Scientist: What is the target, and what are we starting from?

Colleague: The target is a DUF2383 domain-containing protein from Pelagicoccus, possibly one domain of a longer chain. The binder is a nanobody of 125 residues. Every structure here, and every verdict on binding, comes from a structure prediction model; no assay has measured any of it. Numbering simply runs along each chain as shown, not by an antibody scheme.

Target sequence: MKTTEINQTPVDICNQLLRGELSAVETYGKAIEKFAREPEATVFIQIRDLHERSVEQLRSQVELMSGVPSDSSGSWGMLVNAVQATANVMGKGSALEVLKRGEVYGMRDYEEALGKSDLDEASSKLIRDVLLPRCRENIVALDQLDDS

Starting nanobody: QVQLVESGGGLVQAGGSLRLSCAASGRTDDIFYMGWFRQAPGKEREFVAAILVMLEAPYYADSVKGRFTISRDNAKNTVYLQMNSLKPEDTAVYYCAALLSDGTFSTKSSAWSYWGQGTQVTVSS

Co-folded model of the target and the binder:
Amino acid sequence: MKTTEINQTPVDICNQLLRGELSAVETYGKAIEKFAREPEATVFIQIRDLHERSVEQLRSQVELMSGVPSDSSGSWGMLVNAVQATANVMGKGSALEVLKRGEVYGMRDYEEALGKSDLDEASSKLIRDVLLPRCRENIVALDQLDDS
Amino acid sequence: QVQLVESGGGLVQAGGSLRLSCAASGRTDDIFYMGWFRQAPGKEREFVAAILVMLEAPYYADSVKGRFTISRDNAKNTVYLQMNSLKPEDTAVYYCAALLSDGTFSTKSSAWSYWGQGTQVTVSS
Repeated sequence: MKTTEINQTPVDICNQLLRGELSAVETYGKAIEKFAREPEATVFIQIRDLHERSVEQLRSQVELMSGVPSDSSGSWGMLVNAVQATANVMGKGSALEVLKRGEVYGMRDYEEALGKSDLDEASSKLIRDVLLPRCRENIVALDQLDDS
Repeated sequence: QVQLVESGGGLVQAGGSLRLSCAASGRTDDIFYMGWFRQAPGKEREFVAAILVMLEAPYYADSVKGRFTISRDNAKNTVYLQMNSLKPEDTAVYYCAALLSDGTFSTKSSAWSYWGQGTQVTVSS
């Protein structure tokens, strides 16, 4: 519920998570471009598709709460270019580490949101049952790229 | 304006360890990367390690990978460089540096916005 003061409402919590997911979609888009000729690109496409699904689910949840879904990654936007810059300067292995750490950061954001007393049950269920497990799956997928 | 203060340098035997610290103060909200460069006498300042602050993702020069570890204490705006298995070739003045959110990651020192005064590390054989 939205308030007239700066407080963390369920809408605010979900919009913060949505901005992170929008950043992830943009980030994997850049990674796909950078690694278009590499076998990793197939995995990045799959992960981006999952992040796009998470975006839609968070947008829908914000709308169900009568909020306005965020359209942009906000301050997360500065990370979008970090993967490409890392790949250019330090190589693919370092870029993969940045991607994995980004997923871990997102997973921690979901875990933190579940600990907030202000979060409504429907949003909690979406995060617990769908979004957080998806983050774990993405981390596993990135770990398997390190094995090849 | 950002101020960086290094500490932890000193004299150590080859094979030994040192831990460097870099405390950031001032307007630290815009720091995107913190890192370490080093300069031996008569040589150019060279990249050692960096950390992408938000994600705590580490970067290492090939010459230190596996021996040095960079880490961050979020509560203190402090970055650490744990240096193990030190070699005489590691002898240098070590500088902490910060790269702001409007910059692009680079191993070139000219790309970095703020610098500490440096701390001497001397590794004897």

Scientist: Where does the nanobody sit?

Colleague: On a helical surface of the target that is mostly greasy: Trp76, Met78, Leu79, Ala82, Ala85, Val89, Met90 and Val98, with Thr86, Glu97, Arg101, Gly102 and Tyr105 adding polarity, charge and an aromatic ring. In the starting model, the binder's CDR1 places Phe32 against target Met78 and Leu79. CDR2 does the most: Leu52, Met54 and Leu55 cover the stretch around Leu79 and Tyr105, Glu56 makes a backbone hydrogen bond to Arg101, and Tyr59 hydrogen-bonds to Thr86. In CDR3, Phe105 and Thr107 rest on Val89, and Phe105 also reaches Met90.

Scientist: Take Pro58→Thr/Phe105→Met first. Pro58, in CDR2, only grazes target Arg101, while Phe105 lies on Val89 and Met90. Tighter, looser or same binding?

Colleague: Looser, by a wide margin, in the prediction. The model doesn't settle on a way for this variant to sit, so there are no new contacts to read. Methionine stays greasy but gives up the aromatic ring, which may matter on this patch, though the paired mutation leaves the cause open. The starting design remains the working design.

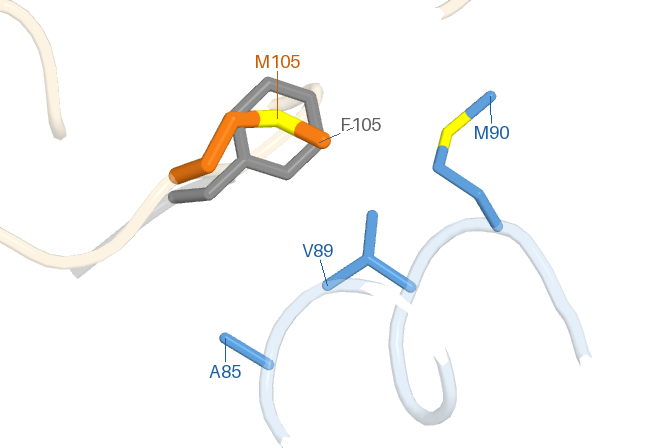
Phe105→Met laid onto the earlier design's pose, near target Ala85, Val89 and Met90, with the old side chain gray, the new one orange and the target's residues blue. Only one of the repeated predictions is pictured each time, with dashes for its possible hydrogen bonds; a bond that most other predictions lack is treated as absent in the text.

Scientist: Next, Leu55→Arg alone. Leu55 sits in CDR2 against target Leu79, Arg101, Gly102 and Tyr105. I need a binder at least as good as the working design. Does this clear the bar?

Colleague: No, it is predicted to fall far short. Again the model finds no pose it trusts. Arginine brings a positive charge to a spot beside the target's own Arg101, so repulsion is a likely part of the trouble. The working design is unchanged.

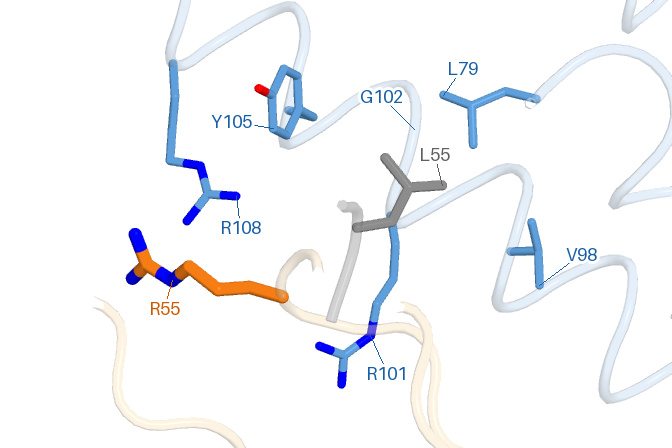
Leu55→Arg laid onto the earlier design's pose, near target Leu79, Val98, Arg101, Gly102, Tyr105 and Arg108.

Scientist: Then Leu55→Tyr/Ser101→Asp. That changes the same leucine, plus a CDR3 serine that touches target Met78. How does the variant bind compared with the working design?

Colleague: Much more weakly, by prediction, and without a reliable placement for either new side chain. Tyrosine is larger than leucine and carries a polar hydroxyl, and aspartate puts a charge near a greasy methionine. Either could hurt, and this variant can't separate them. It isn't carried forward.

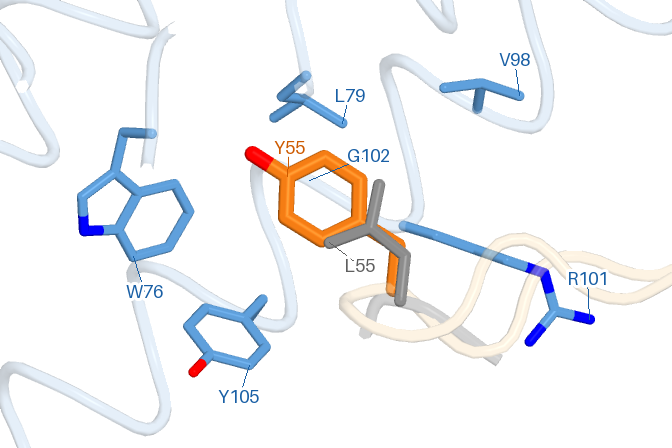
Leu55→Tyr near target Trp76, Leu79, Val98, Arg101, Gly102 and Tyr105.

Scientist: Back to position 58, with Pro58→Trp by itself. The proline makes only slight contact with Arg101. Tighter, looser or same?

Colleague: Looser, according to the model, though not drastically. Trp58 does pack against Arg101, but the backbone hydrogen bond from neighbouring Glu56 to that same arginine disappears. The bulky ring may gain its contact at the neighbour's expense. The working design stays as it was.

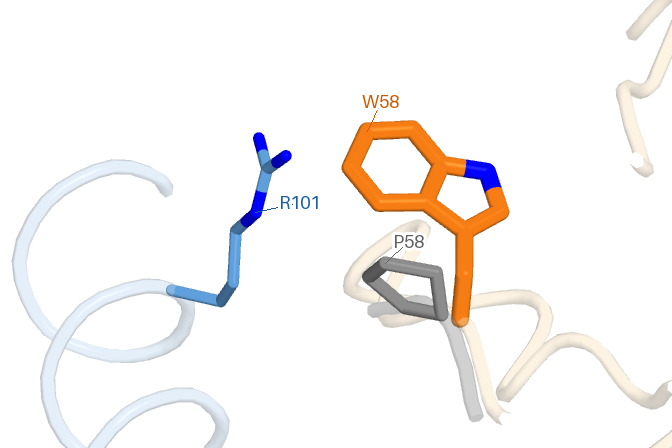
Pro58→Trp near target Arg101.

Scientist: Now Phe32→Tyr/Leu55→Ala. Phe32 covers Met78 and Leu79 from CDR1, and Leu55 has the contacts we listed. Is this at least as good as the working design?

Colleague: No, the predicted binding is far poorer, and the model commits to no pose. Alanine is greasy but small, so it probably leaves much of leucine's surface uncovered. The tyrosine could contribute too. We keep the working design.

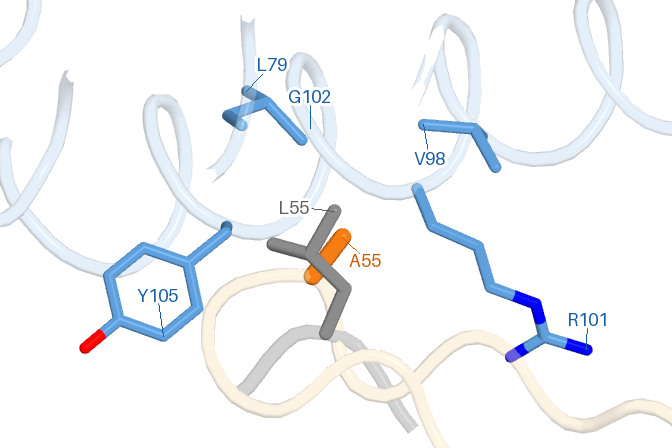
Leu55→Ala near target Leu79, Val98, Arg101, Gly102 and Tyr105.

Scientist: Another pair: Phe32→His/Ser106→Asn. Phe32 still covers Met78 and Leu79, while Ser106, in CDR3, has no steady contact with the target. How does it compare?

Colleague: It is predicted to bind more tightly, a plain improvement, and it becomes the working design. His32 keeps Met78 but not Leu79, and Asn106 just grazes Val89. Nearby, Met54 picks up Met78 while Leu52 loses Leu79. That exchange doesn't explain the gain, and the two mutations can't be credited separately.

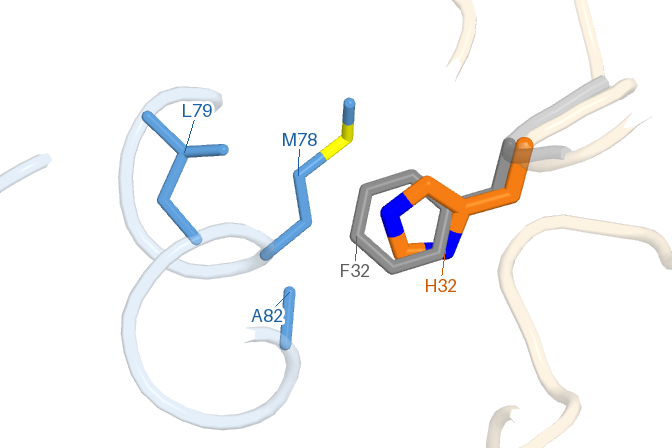
Phe32→His near target Met78, Leu79 and Ala82.

Scientist: On that new background, Ala57→Phe. Ala57 is a CDR2 residue that lightly touches Val98 and Arg101. Tighter, looser or same?

Colleague: Tighter, again by a plain predicted step, so this variant takes over as the working design. Phe57 packs on Glu97, Val98 and Arg101. The His32 side chain now hydrogen-bonds to the backbone of Met78, Leu52 regains Leu79, and Leu55 adds a backbone hydrogen bond to Tyr105. Met54 gives up Met78 and Tyr105. The likely reason is size: a phenyl ring covers far more of the target than a methyl group.

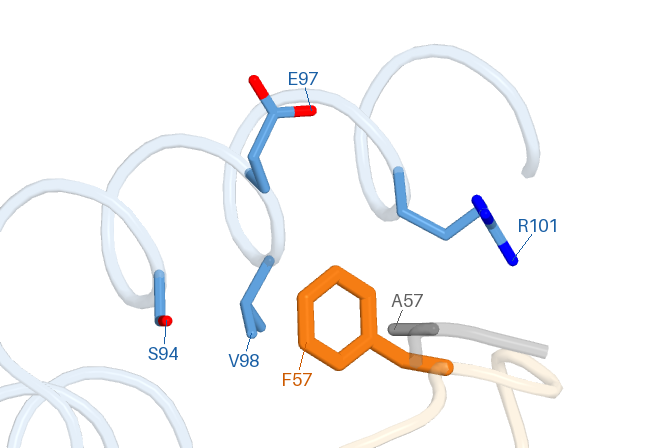
Ala57→Phe near target Ser94, Glu97, Val98 and Arg101.

Scientist: Does it have to be phenylalanine? Try Phe57→Leu, replacing the ring on Glu97, Val98 and Arg101. Does that match the working design?

Colleague: It falls short in the prediction, by a plain margin. Leu57 packs on the same three residues, Met54 touches Tyr105 again and Leu55 reaches Val98, but Leu55 loses its backbone hydrogen bond to Tyr105. Leucine is smaller and has no aromatic ring, so it may fill the spot less well. Phe57 stays.

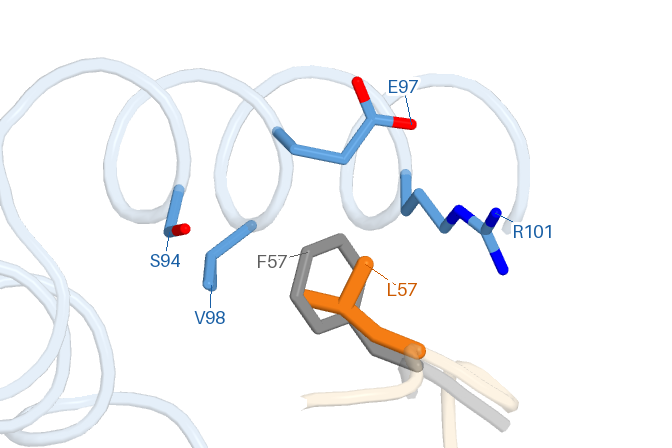
Phe57→Leu near target Ser94, Glu97, Val98 and Arg101.

Scientist: And Phe57→Pro, at the same place with the same contacts at stake? How does it bind relative to the working design?

Colleague: Much more weakly, the model suggests. Pro57 holds Val98 and Arg101 but drops Glu97. Met54 gains Met78, while Leu52 loses Leu79, Ser101 loses Met78, and the Leu55 backbone hydrogen bond to Tyr105 goes. Proline is small and stiffens the backbone, which may disturb the loop around it. Phe57 is kept.

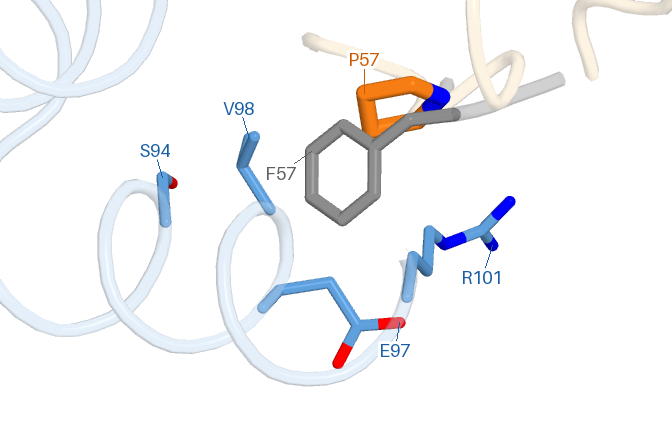
Phe57→Pro near target Ser94, Glu97, Val98 and Arg101.

Scientist: Leu55→Asp/Phe105→Trp, then. Leu55 now packs on Leu79, Arg101, Gly102 and Tyr105, with backbone hydrogen bonds to Arg101 and Tyr105; Phe105 lies on Val89 and Met90. Your verdict?

Colleague: Looser, and heavily so as modelled, with no dependable pose. Aspartate might have been expected to suit Arg101, but it also puts a charge where leucine meets greasy surface. Tryptophan is bulkier than phenylalanine and may add to the problem. The working design doesn't change.

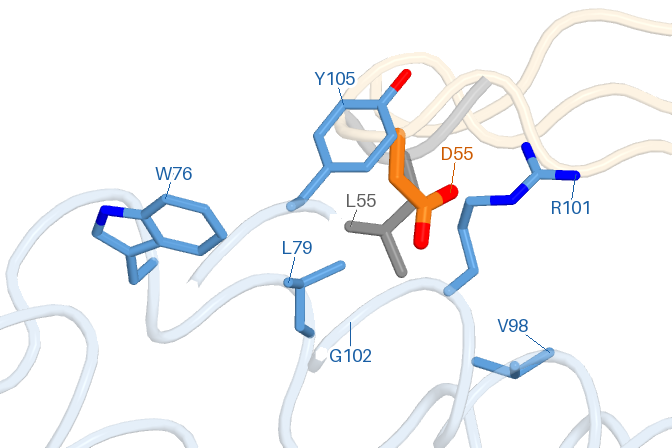
Leu55→Asp laid onto the earlier design's pose, near target Trp76, Leu79, Val98, Arg101, Gly102 and Tyr105.

Scientist: Position 32 again: His32→Asp. The histidine packs on Met78 and hydrogen-bonds to its backbone. Does the variant hold up against the working design?

Colleague: Yes, and it is predicted to surpass it plainly, so Asp32 is carried forward. It still packs on Met78, without the hydrogen bond. Leu52 and Met54 both move onto Met78 and leave Leu79, and Ser101 loses Met78. These contacts don't account for the gain; they show only that the hydrogen bond isn't essential in the model.

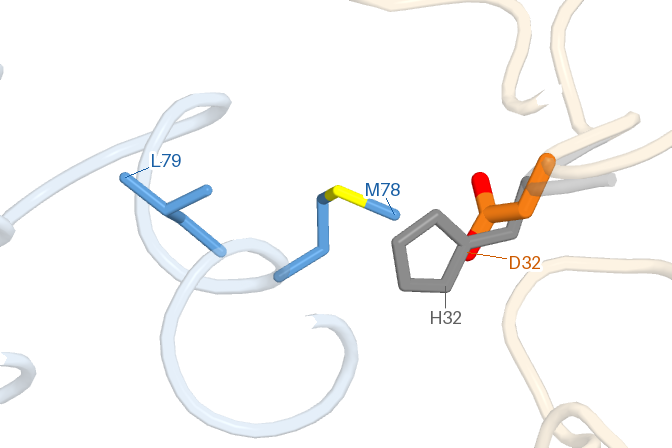
His32→Asp near target Met78 and Leu79.

Scientist: Glu56→Trp next. Glu56 gives a backbone hydrogen bond to Arg101. How does the variant compare?

Colleague: It comes out as the weaker binder, plainly but not drastically. Trp56 makes the same hydrogen bond, as it can, since the backbone forms it. What changes is the side chain: a negative charge near positive Arg101 is replaced by a large neutral ring, which may be the cost. Glu56 remains.

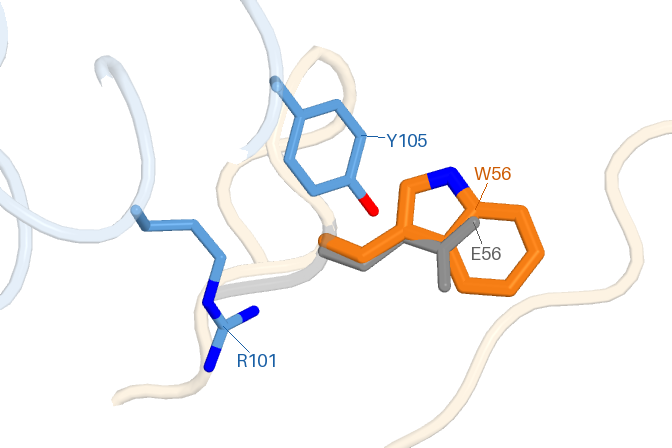
Glu56→Trp near target Arg101 and Tyr105.

Scientist: Tyr33→Phe/Asn106→Ser? Tyr33, in CDR1, brushes Ala82, and Asn106 brushes Val89. Tighter, looser or same?

Colleague: Looser by a large predicted margin. Yet Phe33 packs more fully on Ala82, Ser106 still grazes Val89, Phe47 gains Met90 and Met54 gains Tyr105. The listed loss is Leu55's backbone hydrogen bond to Tyr105. That seems too little to explain the size of the drop, and the two mutations aren't separated. Neither is adopted.

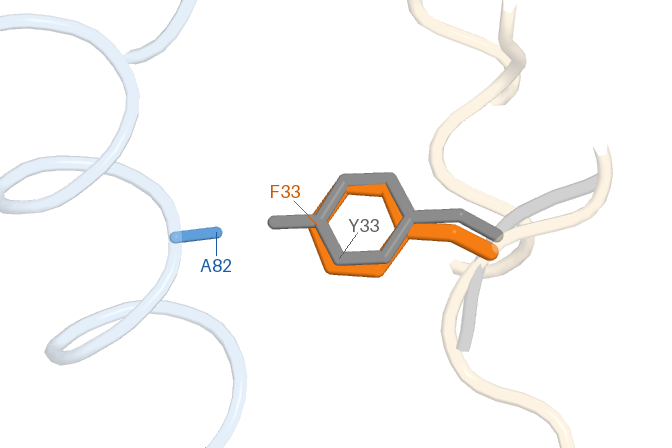
Tyr33→Phe near target Ala82.

Scientist: Leu52→Ile/Thr107→Tyr. Leu52 packs on Met78 and Ala82 from CDR2, and Thr107 rests on Val89 from CDR3. Does this clear the bar?

Colleague: It misses by a long way in the prediction. Ile52 keeps Met78 and trades Ala82 for Val98. Tyr107 covers Val89 and Met90, but Phe105 loses Met90, and Leu55 loses both Gly102 and its backbone hydrogen bond to Tyr105. The larger ring at 107 may be displacing Phe105, though isoleucine's share is unknown. The working design stands.

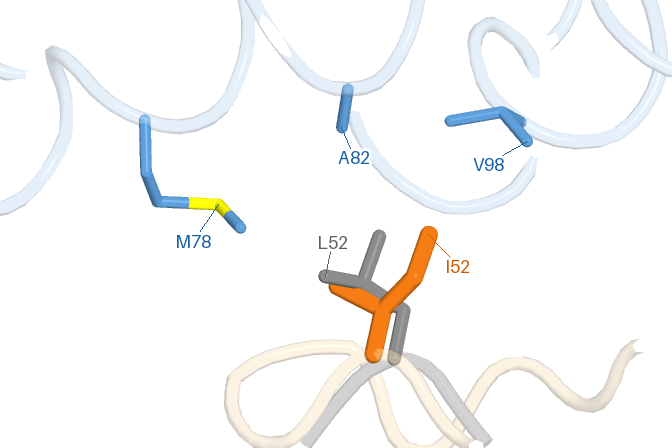
Leu52→Ile near target Met78, Ala82 and Val98.

Scientist: Thr107→Trp alone should help there, since the threonine touches only Val89. How does it bind?

Colleague: Far more weakly than the working design, on the model's account. Trp107 packs on Val89, Met54 gains Tyr105 and Phe57 gains Ser94. Phe105 loses Met90 once more, and the Leu55 backbone hydrogen bond to Tyr105 goes too. With no partner mutation this time, bulk at 107 looks like the likely problem. Thr107 stays.

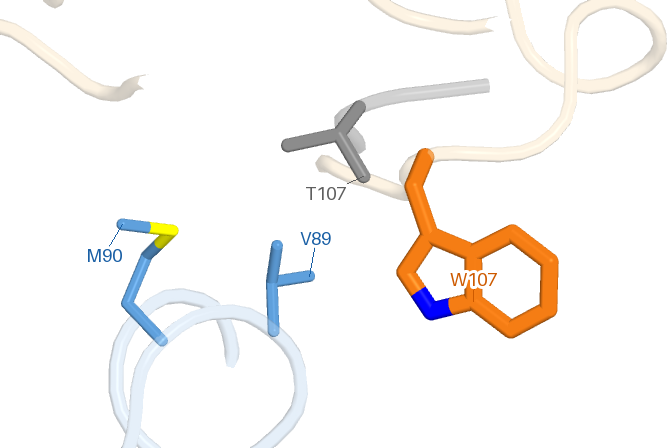
Thr107→Trp near target Val89 and Met90.

Scientist: And Tyr33→Phe/Leu52→Lys, with Tyr33 brushing Ala82 and Leu52 on Met78 and Ala82? Tighter, looser or same?

Colleague: Looser, by a large predicted margin, with no pose the model supports. Lysine would set a positive charge against greasy Met78 and Ala82, a probable penalty, although Tyr33→Phe came along as well. The working design is unchanged.

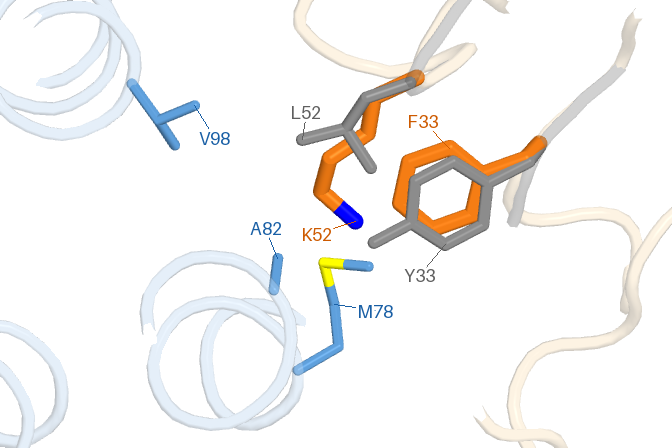
Tyr33→Phe/Leu52→Lys laid onto the earlier design's pose, near target Met78, Ala82 and Val98.

Scientist: Which design comes out on top overall?

Colleague: The one that took in His32→Asp. Against the start it carries Phe32→Asp, Ala57→Phe and Ser106→Asn, and its predicted binding is far better.

Final nanobody: QVQLVESGGGLVQAGGSLRLSCAASGRTDDIDYMGWFRQAPGKEREFVAAILVMLEFPYYADSVKGRFTISRDNAKNTVYLQMNSLKPEDTAVYYCAALLSDGTFNTKSSAWSYWGQGTQVTVSS

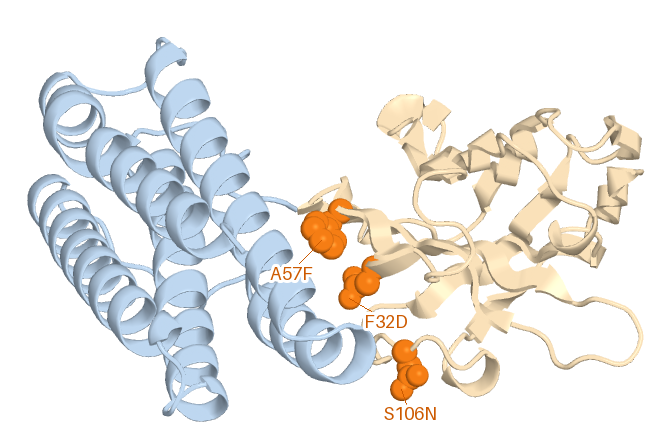
The whole final complex, with the target pale blue, the binder pale orange, and the side chains that differ from the start shown as orange spheres.

Scientist: So what does this target want from a binder?

Colleague: The predictions favor a CDR2 that does most of the work. At 55, keep leucine: arginine alone fails badly, and tyrosine, alanine and aspartate fail in company, so a mid-sized greasy side chain seems to fit best beside Leu79, Arg101 and Tyr105. At 57, favor a large aromatic: phenylalanine beats alanine, leucine and proline over Glu97, Val98 and Arg101. Keep Glu56 and Pro58, since tryptophan costs predicted binding at either. Leu52 suits the greasy Met78 and Ala82 area, though both of its replacements were tested with partners. Met54 and Tyr59 also make contacts, but no mutation tests them.

In CDR1, aspartate at 32 is favored over histidine, for reasons the contacts don't reveal. In CDR3, keep Thr107 small, because tryptophan there does harm by itself. Phe105 covers Val89 and Met90 and is worth keeping, though its replacements never stood alone. The value of Asn106 and the need for Tyr33 remain unresolved for the same reason.

Above all, avoid placing a positive charge beside Arg101, and don't assume that more bulk or an extra contact means tighter binding: several variants gained contacts and still came out weaker in the model.